# Design review: a nanobody against a gammaproteobacterial GTP-binding protein

The target was a GTP-binding protein from Gammaproteobacteria, or possibly one domain of it.

Target sequence: MPLTHHPLVQEFPEHKDKVHALKTSNNFFHHLMERYESIDKQIYRIESGEEPTSDDYVNRLGKERLQLKDELYQIILTAK

Starting nanobody: EVQLVESGGGLVQAGGSLRLSCVASGIIDSLNSMAWYRQPPGNERDWVATIWGGSLYYADSVKGRFTVSRDNAKNTLYLQMNSLEPEDTATYYCWDHRRRIWGQGTLVTVSS

The two are predicted to dock like this:
């Protein structure tokens, strides 16, 4: 399995224009995006072996990344 | 069954104030992931403010004039709107992020 980053714009390719607009117009969305991307980069480092970590910690990061993605998606759907 | 009911809208002159309420019936936990949106006449629904995990976020156009608060004992989210401008004219909606539901809206009209 290839190890990949999960950048938010690639997770929602049909919403690229909304993601760009929301990043500048909605500072809550921007805050959640920054947290999502930080967590995604950290998970990538852990899974590549660059950062030793407990299984429990990486599982908590994975759950937070998924929750952030769901919240970001709901904001995308509510902005018209 | 959970419902959100907004109230407190009306006609106000520019420079005036209004407080909107959003009563969340059927919710027994804290109102930790809630937002206000508004839809100006003939336009799309715009984000106004969010309360999330104890933090407050505001659109630049309302920052300093609008304040979100909550009273969990009454299951009510508030939007205090001060220094109202005609551009604030809209139907205001509350949104529950957790349950993915809208209220029915309350109309605010700000006259010049």

The site was mostly helical and had two parts. One included N26, N27, H31 and the hydrophobic F28 and L32; the other included E71, Q74, I75, T78 and K80. The nanobody's CDR2 faced the first and its CDR3 the second, with framework residues touching both.

All structures and binding changes were computed rather than measured. Numbering is sequential along each chain and follows no antibody scheme. Each design was made from, and compared with, the best so far, called the reference.

## 1. N32D/S33F/W52E

The N32D/S33F/W52E replacements were predicted to compromise affinity severely. Binder W52 had rested against target F28 and L32, while N32 and S33 had no stable contacts. The variant could not be placed reliably. Putting a charge against hydrophobic residues was a plausible cause, though not isolated.

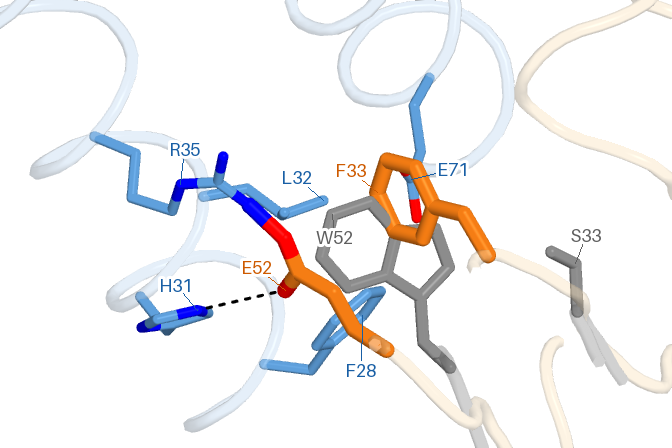
Binder W52E and S33F near target F28, H31, L32, R35 and E71, with old side chains gray, new ones orange and target residues blue. Throughout, dashed lines are the polar contacts of just the one model drawn; the description keeps to bonds found in a majority of the models.

## 2. W52Y/R100K

Following W52Y/R100K, the target was expected to be bound about as well as by the reference, which stayed. Binder Y52 kept the packing against target F28 and L32 and added a hydrogen bond to E71. K100, like the arginine, lay against target Q74. The smaller aromatic ring apparently sufficed.

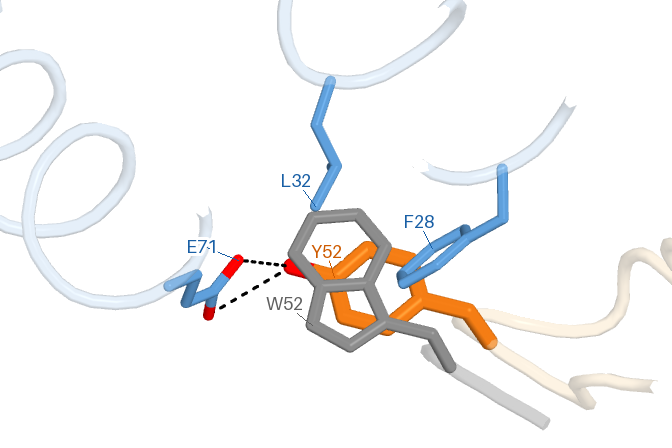
Binder W52Y beside target F28, L32 and E71.

## 3. W52Y/Y57F

Change: W52Y/Y57F. Predicted effect on the binder's hold: tighter, making this the reference. Binder Y52 again hydrogen-bonded to target E71. F57 lost the tyrosine's hydrogen bond to target H31 but still covered N27, F28 and H31, and binder H97 gained contact with target Q74. At position 57, the ring seemed to matter more than the hydroxyl.

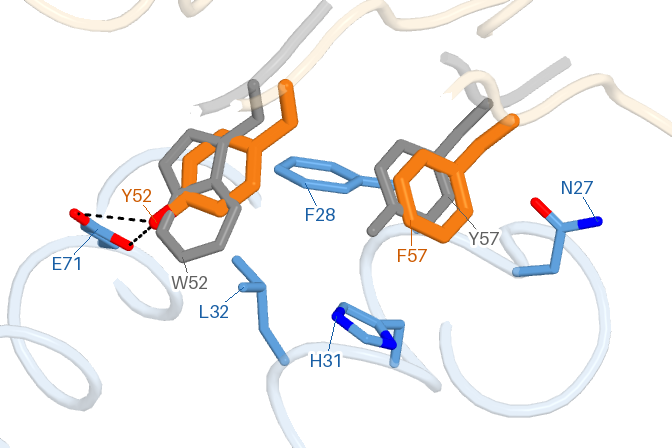
Binder W52Y and Y57F with target N27, F28, H31, L32 and E71.

## 4. Y52A/R100Q

The Y52A/R100Q replacements sharply reduced predicted affinity, and no dependable complex emerged. Alanine probably could not reproduce binder Y52's contacts with target F28, L32 and E71, although losing the arginine beside target Q74 may also have mattered.

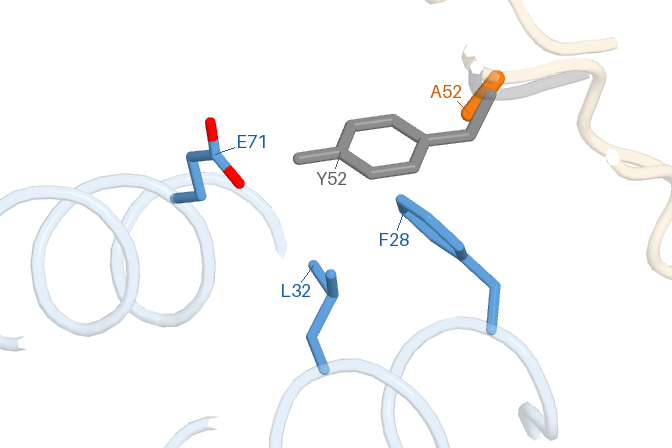
Binder Y52A, laid onto the earlier pose, near target F28, L32 and E71.

## 5. S33L/Y58L/R100K

Following S33L/Y58L/R100K, modelled binding was far worse than the reference's. Binder S33 had lacked a steady partner, Y58 had made a backbone hydrogen bond to target N27, and R100 had touched target Q74. The new pose was uncertain, and the old contacts did not explain the loss.

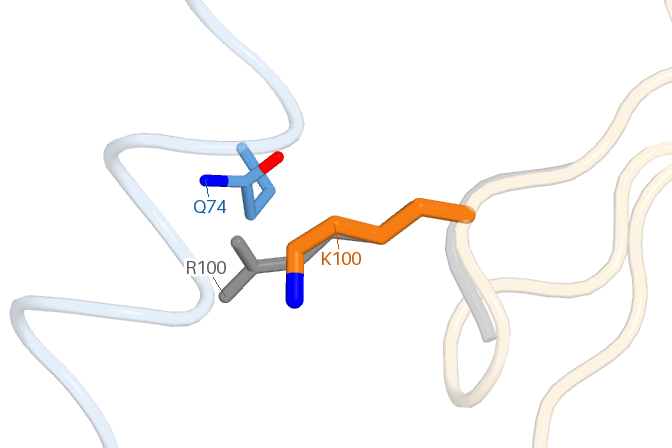
Binder R100K, laid onto the earlier pose, beside target Q74.

## 6. Y52I/F57L/R100Q

Change: Y52I/F57L/R100Q. Predicted hold: much looser, without a trustworthy pose. Two binder rings around target F28 became aliphatic side chains, which may have covered that surface poorly despite being hydrophobic. The replacement facing target Q74 prevented a clean attribution.

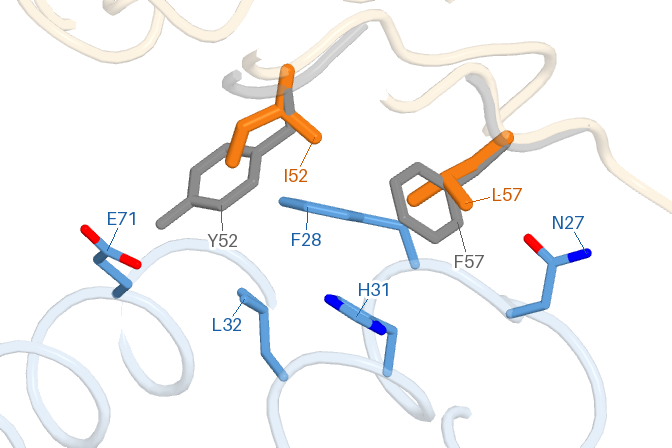
Binder Y52I and F57L, laid onto the earlier pose, with target N27, F28, H31, L32 and E71.

## 7. T50L/W95H/R100Y

The T50L/W95H/R100Y replacements were predicted to weaken affinity greatly. Binder T50 had met target F28, W95 had grazed T78, and R100 had leaned on Q74. With both parts of the interface altered and no reliable structure, the cause remained open.

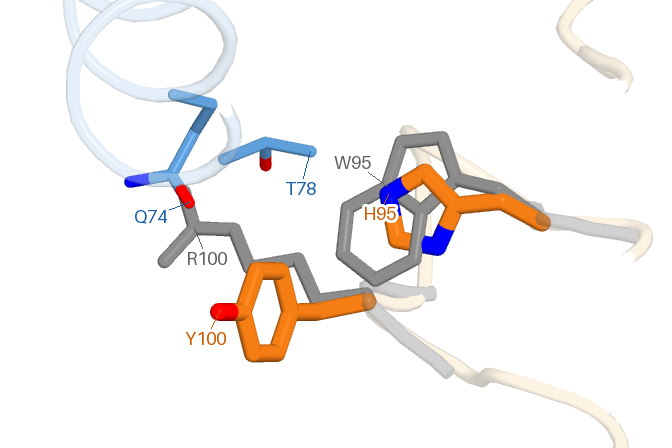
Binder R100Y and W95H, laid onto the earlier pose, near target Q74 and T78.

## 8. T50R/R100H

Following T50R/R100H, the target was expected to be bound far less well. No convincing complex was found. A long, charged arginine may have fitted badly where the binder's small T50 met target F28, and histidine may not have matched R100's reach to target Q74.

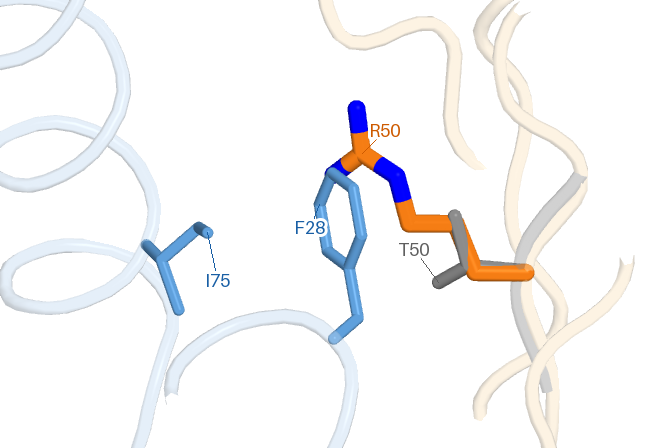
Binder T50R, laid onto the earlier pose, near target F28 and I75.

## 9. H97R/R100K

Change: H97R/R100K. Computed hold: looser. Binder H97 had packed against target E71, Q74 and I75; R97 instead touched F28 and formed a salt bridge with E71. K100 stayed against target Q74, and binder D46 picked up target K80. The new contacts apparently did not repay the lost packing, though R100K could have contributed.

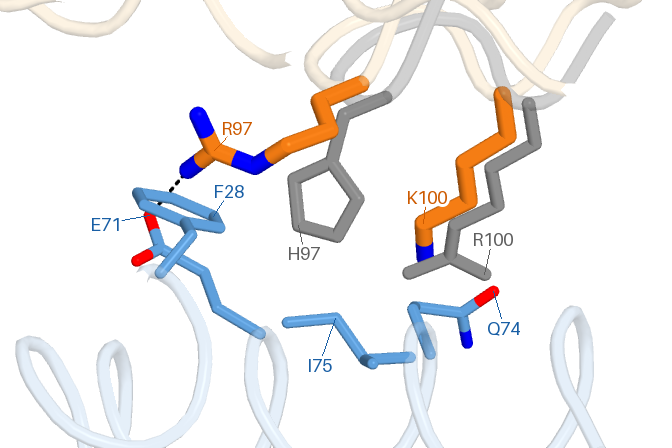
Binder H97R and R100K with target F28, E71, Q74 and I75.

## 10. I28V/Y52E/R100L

The I28V/Y52E/R100L replacements badly compromised predicted affinity and left the pose unresolved. Binder I28 had made no lasting contact, while R100 had met target Q74. Y52E removed a ring from target F28 and L32 and brought negative charge near E71, a likely but unisolated penalty.

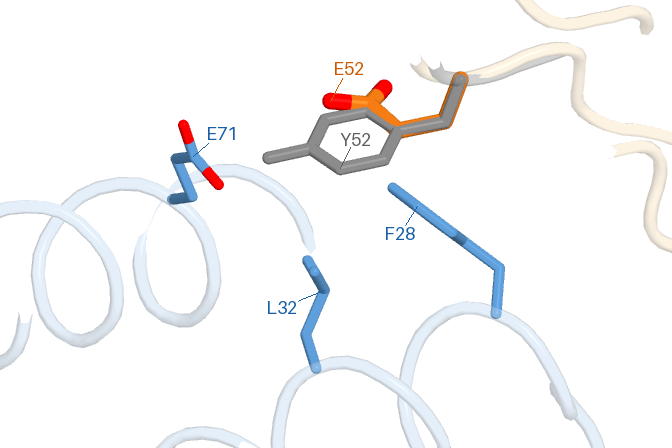
Binder Y52E, laid onto the earlier pose, near target F28, L32 and E71.

## 11. S33L/Y58L/H97L

Following S33L/Y58L/H97L, the target was predicted to be bound far better, and this design became the reference. Binder L33 reached target F28, L58 kept the backbone bond to N27, and L97 packed against E71, Q74 and I75. Binder W95 gained target Q74 and I75, while Y52 gained H31 and lost its hydrogen bond to E71.

Broader nonpolar packing was the likely benefit. Design 5 had shared S33L/Y58L, so the contrast pointed to introducing L97, retaining R100, or both.

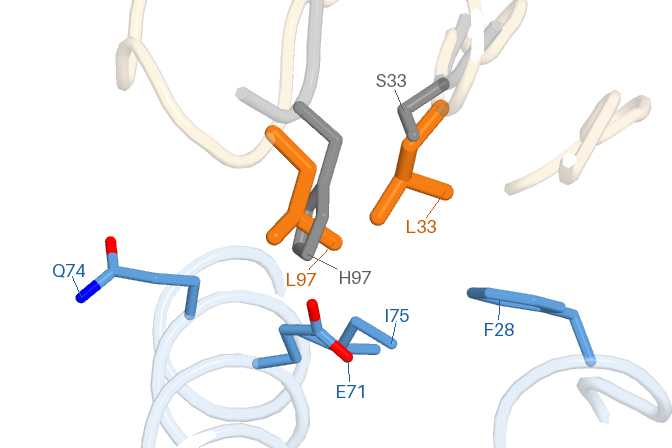
Binder H97L and S33L with target F28, E71, Q74 and I75.

## 12. L33F/F57L

Change: L33F/F57L. Predicted hold: far looser, with no credible placement. Binder L33 had touched target F28, and F57 both F28 and H31. Exchanging the side chains preserved overall hydrophobicity, suggesting that shape mattered at one or both positions.

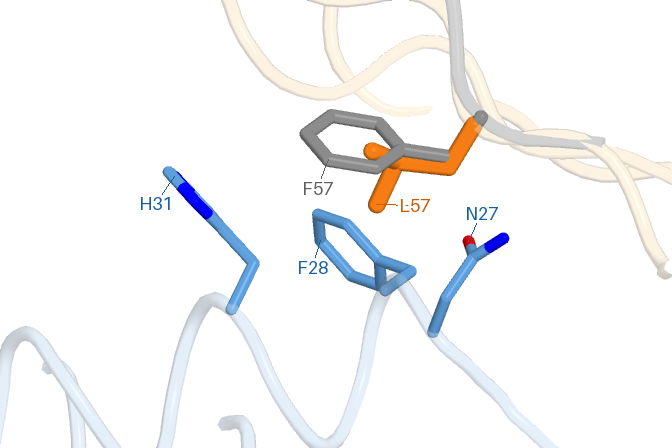
Binder F57L, laid onto the earlier pose, beside target N27, F28 and H31.

## 13. L97R/R98Y/R100M

The L97R/R98Y/R100M replacements cut predicted affinity steeply, and the binding geometry was uncertain. They put a charge where binder L97 had met target I75, removed the charge behind R98's salt bridge to target E71, and altered the residue facing Q74. Any of these could have contributed.

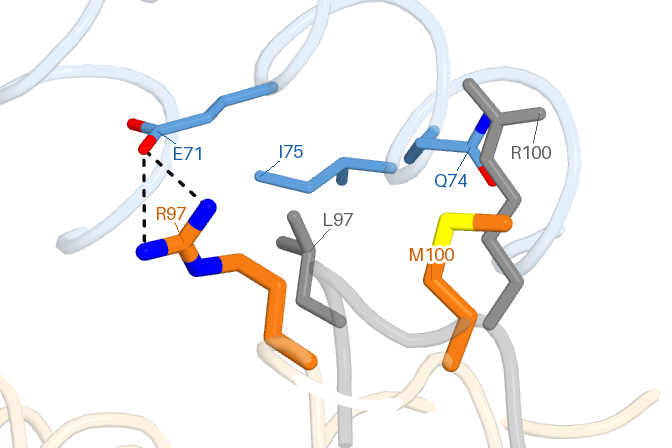
Binder L97R and R100M near target E71, Q74 and I75.

## 14. Y52F/L58I/R98K

Following Y52F/L58I/R98K, computed binding was far worse than the reference's. Binder F52 retained target F28 but lost H31 and L32, K98 lost the salt bridge to E71, and I58 kept the backbone bond to N27. Binder L97 gained target F28, but L33 lost it, and W95 lost Q74 and I75. Together, these conservative replacements seemed to disturb packing across the site.

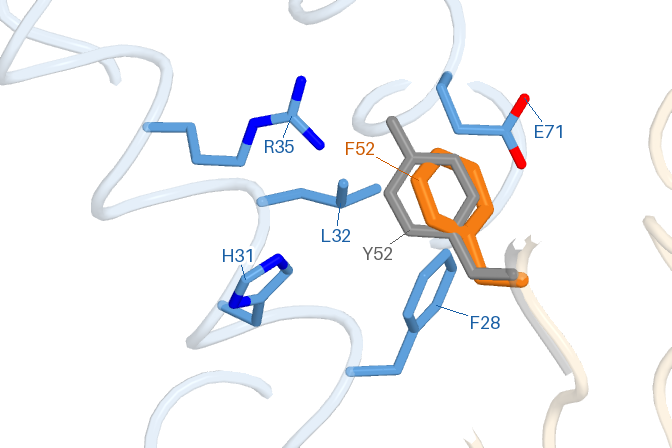
Binder Y52F with target F28, H31, L32, R35 and E71.

## 15. F57W/L97F

Change: F57W/L97F. Modelled hold: much looser. Binder W57 added target N27 to its contacts, while F97 kept Q74 and I75 but lost E71. Binder Y52 came away from target H31 and L32, and W95 from I75. The bulkier side chains may have held their neighbours off the surface.

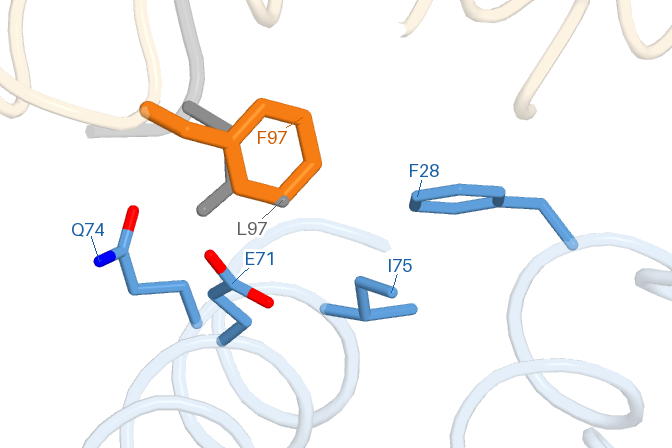
Binder L97F near target F28, E71, Q74 and I75.

## 16. L33I/Y52L/L97Q

The L33I/Y52L/L97Q replacements were expected to impair affinity heavily and gave no dependable pose. Two binder residues touching target F28 changed shape, and a polar amide replaced the leucine against target I75. Poorer hydrophobic packing was plausible, but no single replacement could be blamed.

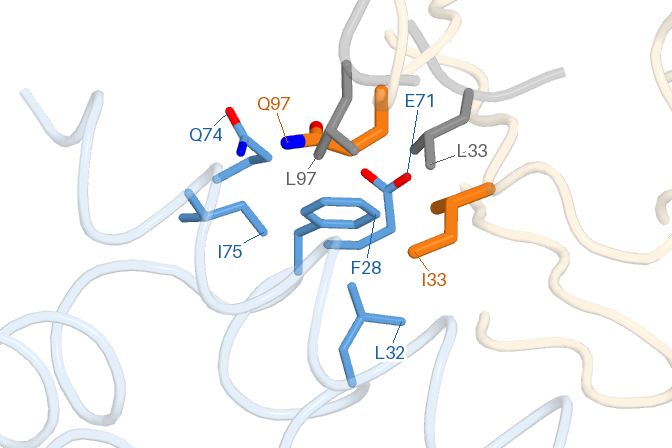
Binder L97Q and L33I with target F28, L32, E71, Q74 and I75.

## 17. L33V/T50D/F57L

Following L33V/T50D/F57L, the target was predicted to be bound far worse, and the complex could not be modelled confidently. All three binder positions had touched target F28. Shrinking two and charging the third probably made poor surroundings for that ring.

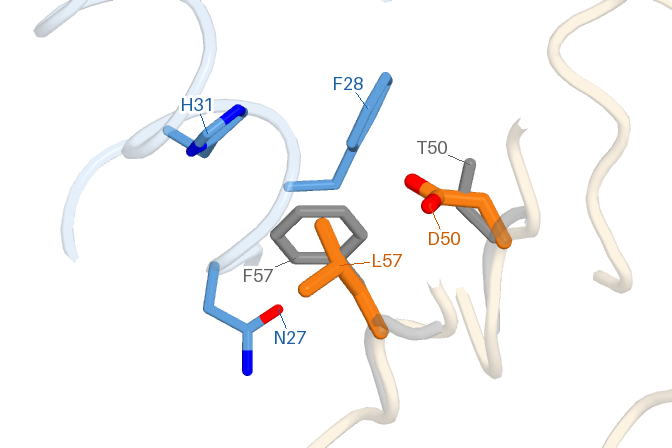
Binder F57L and T50D, laid onto the earlier pose, near target N27, F28 and H31.

## What the predictions favored

Design 11 was the best overall, carrying S33L/W52Y/Y57F/Y58L/H97L. Its predicted binding was far better than the starting nanobody's, with moderate confidence in the modelled interface.

Final nanobody: EVQLVESGGGLVQAGGSLRLSCVASGIIDSLNLMAWYRQPPGNERDWVATIYGGSLFLADSVKGRFTVSRDNAKNTLYLQMNSLEPEDTATYYCWDLRRRIWGQGTLVTVSS

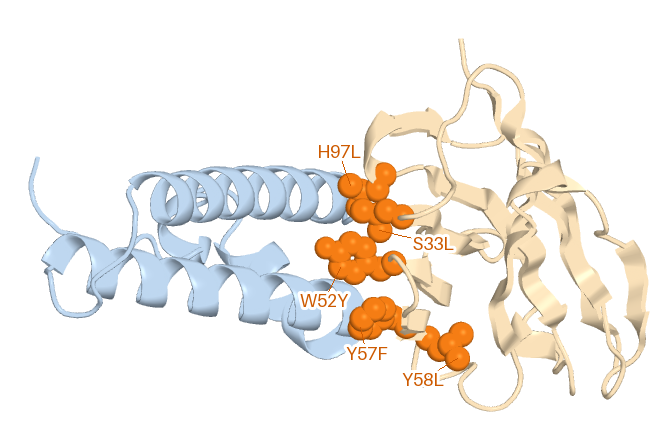
The whole final complex, with the target pale blue, the binder pale orange and side chains that differ from the start as orange spheres.

The predictions favored surrounding target F28 with uncharged binder side chains: leucine at 33, framework W47, a small threonine at 50, tyrosine at 52 and phenylalanine at 57. The last two also covered target H31, and Y52 reached L32. Binder position 58 contributed a backbone hydrogen bond to target N27.

Along the target's other helix, they favored binder L97 and W95 against Q74 and I75, R98 paired with E71, and R100 beside Q74. Framework Y37 and W102 met target T78, and E44 met K80, though these were never varied.

Because replacements always came in groups, the cautions remained inferences. The predictions argued against charge at binder positions 50 and 52, losing the rings at 52 or 57, and replacing L97 with arginine, glutamine or phenylalanine. No design that replaced R98 or R100 improved. Overall, they favored closely fitted nonpolar packing over extra bulk or additional polar bonds.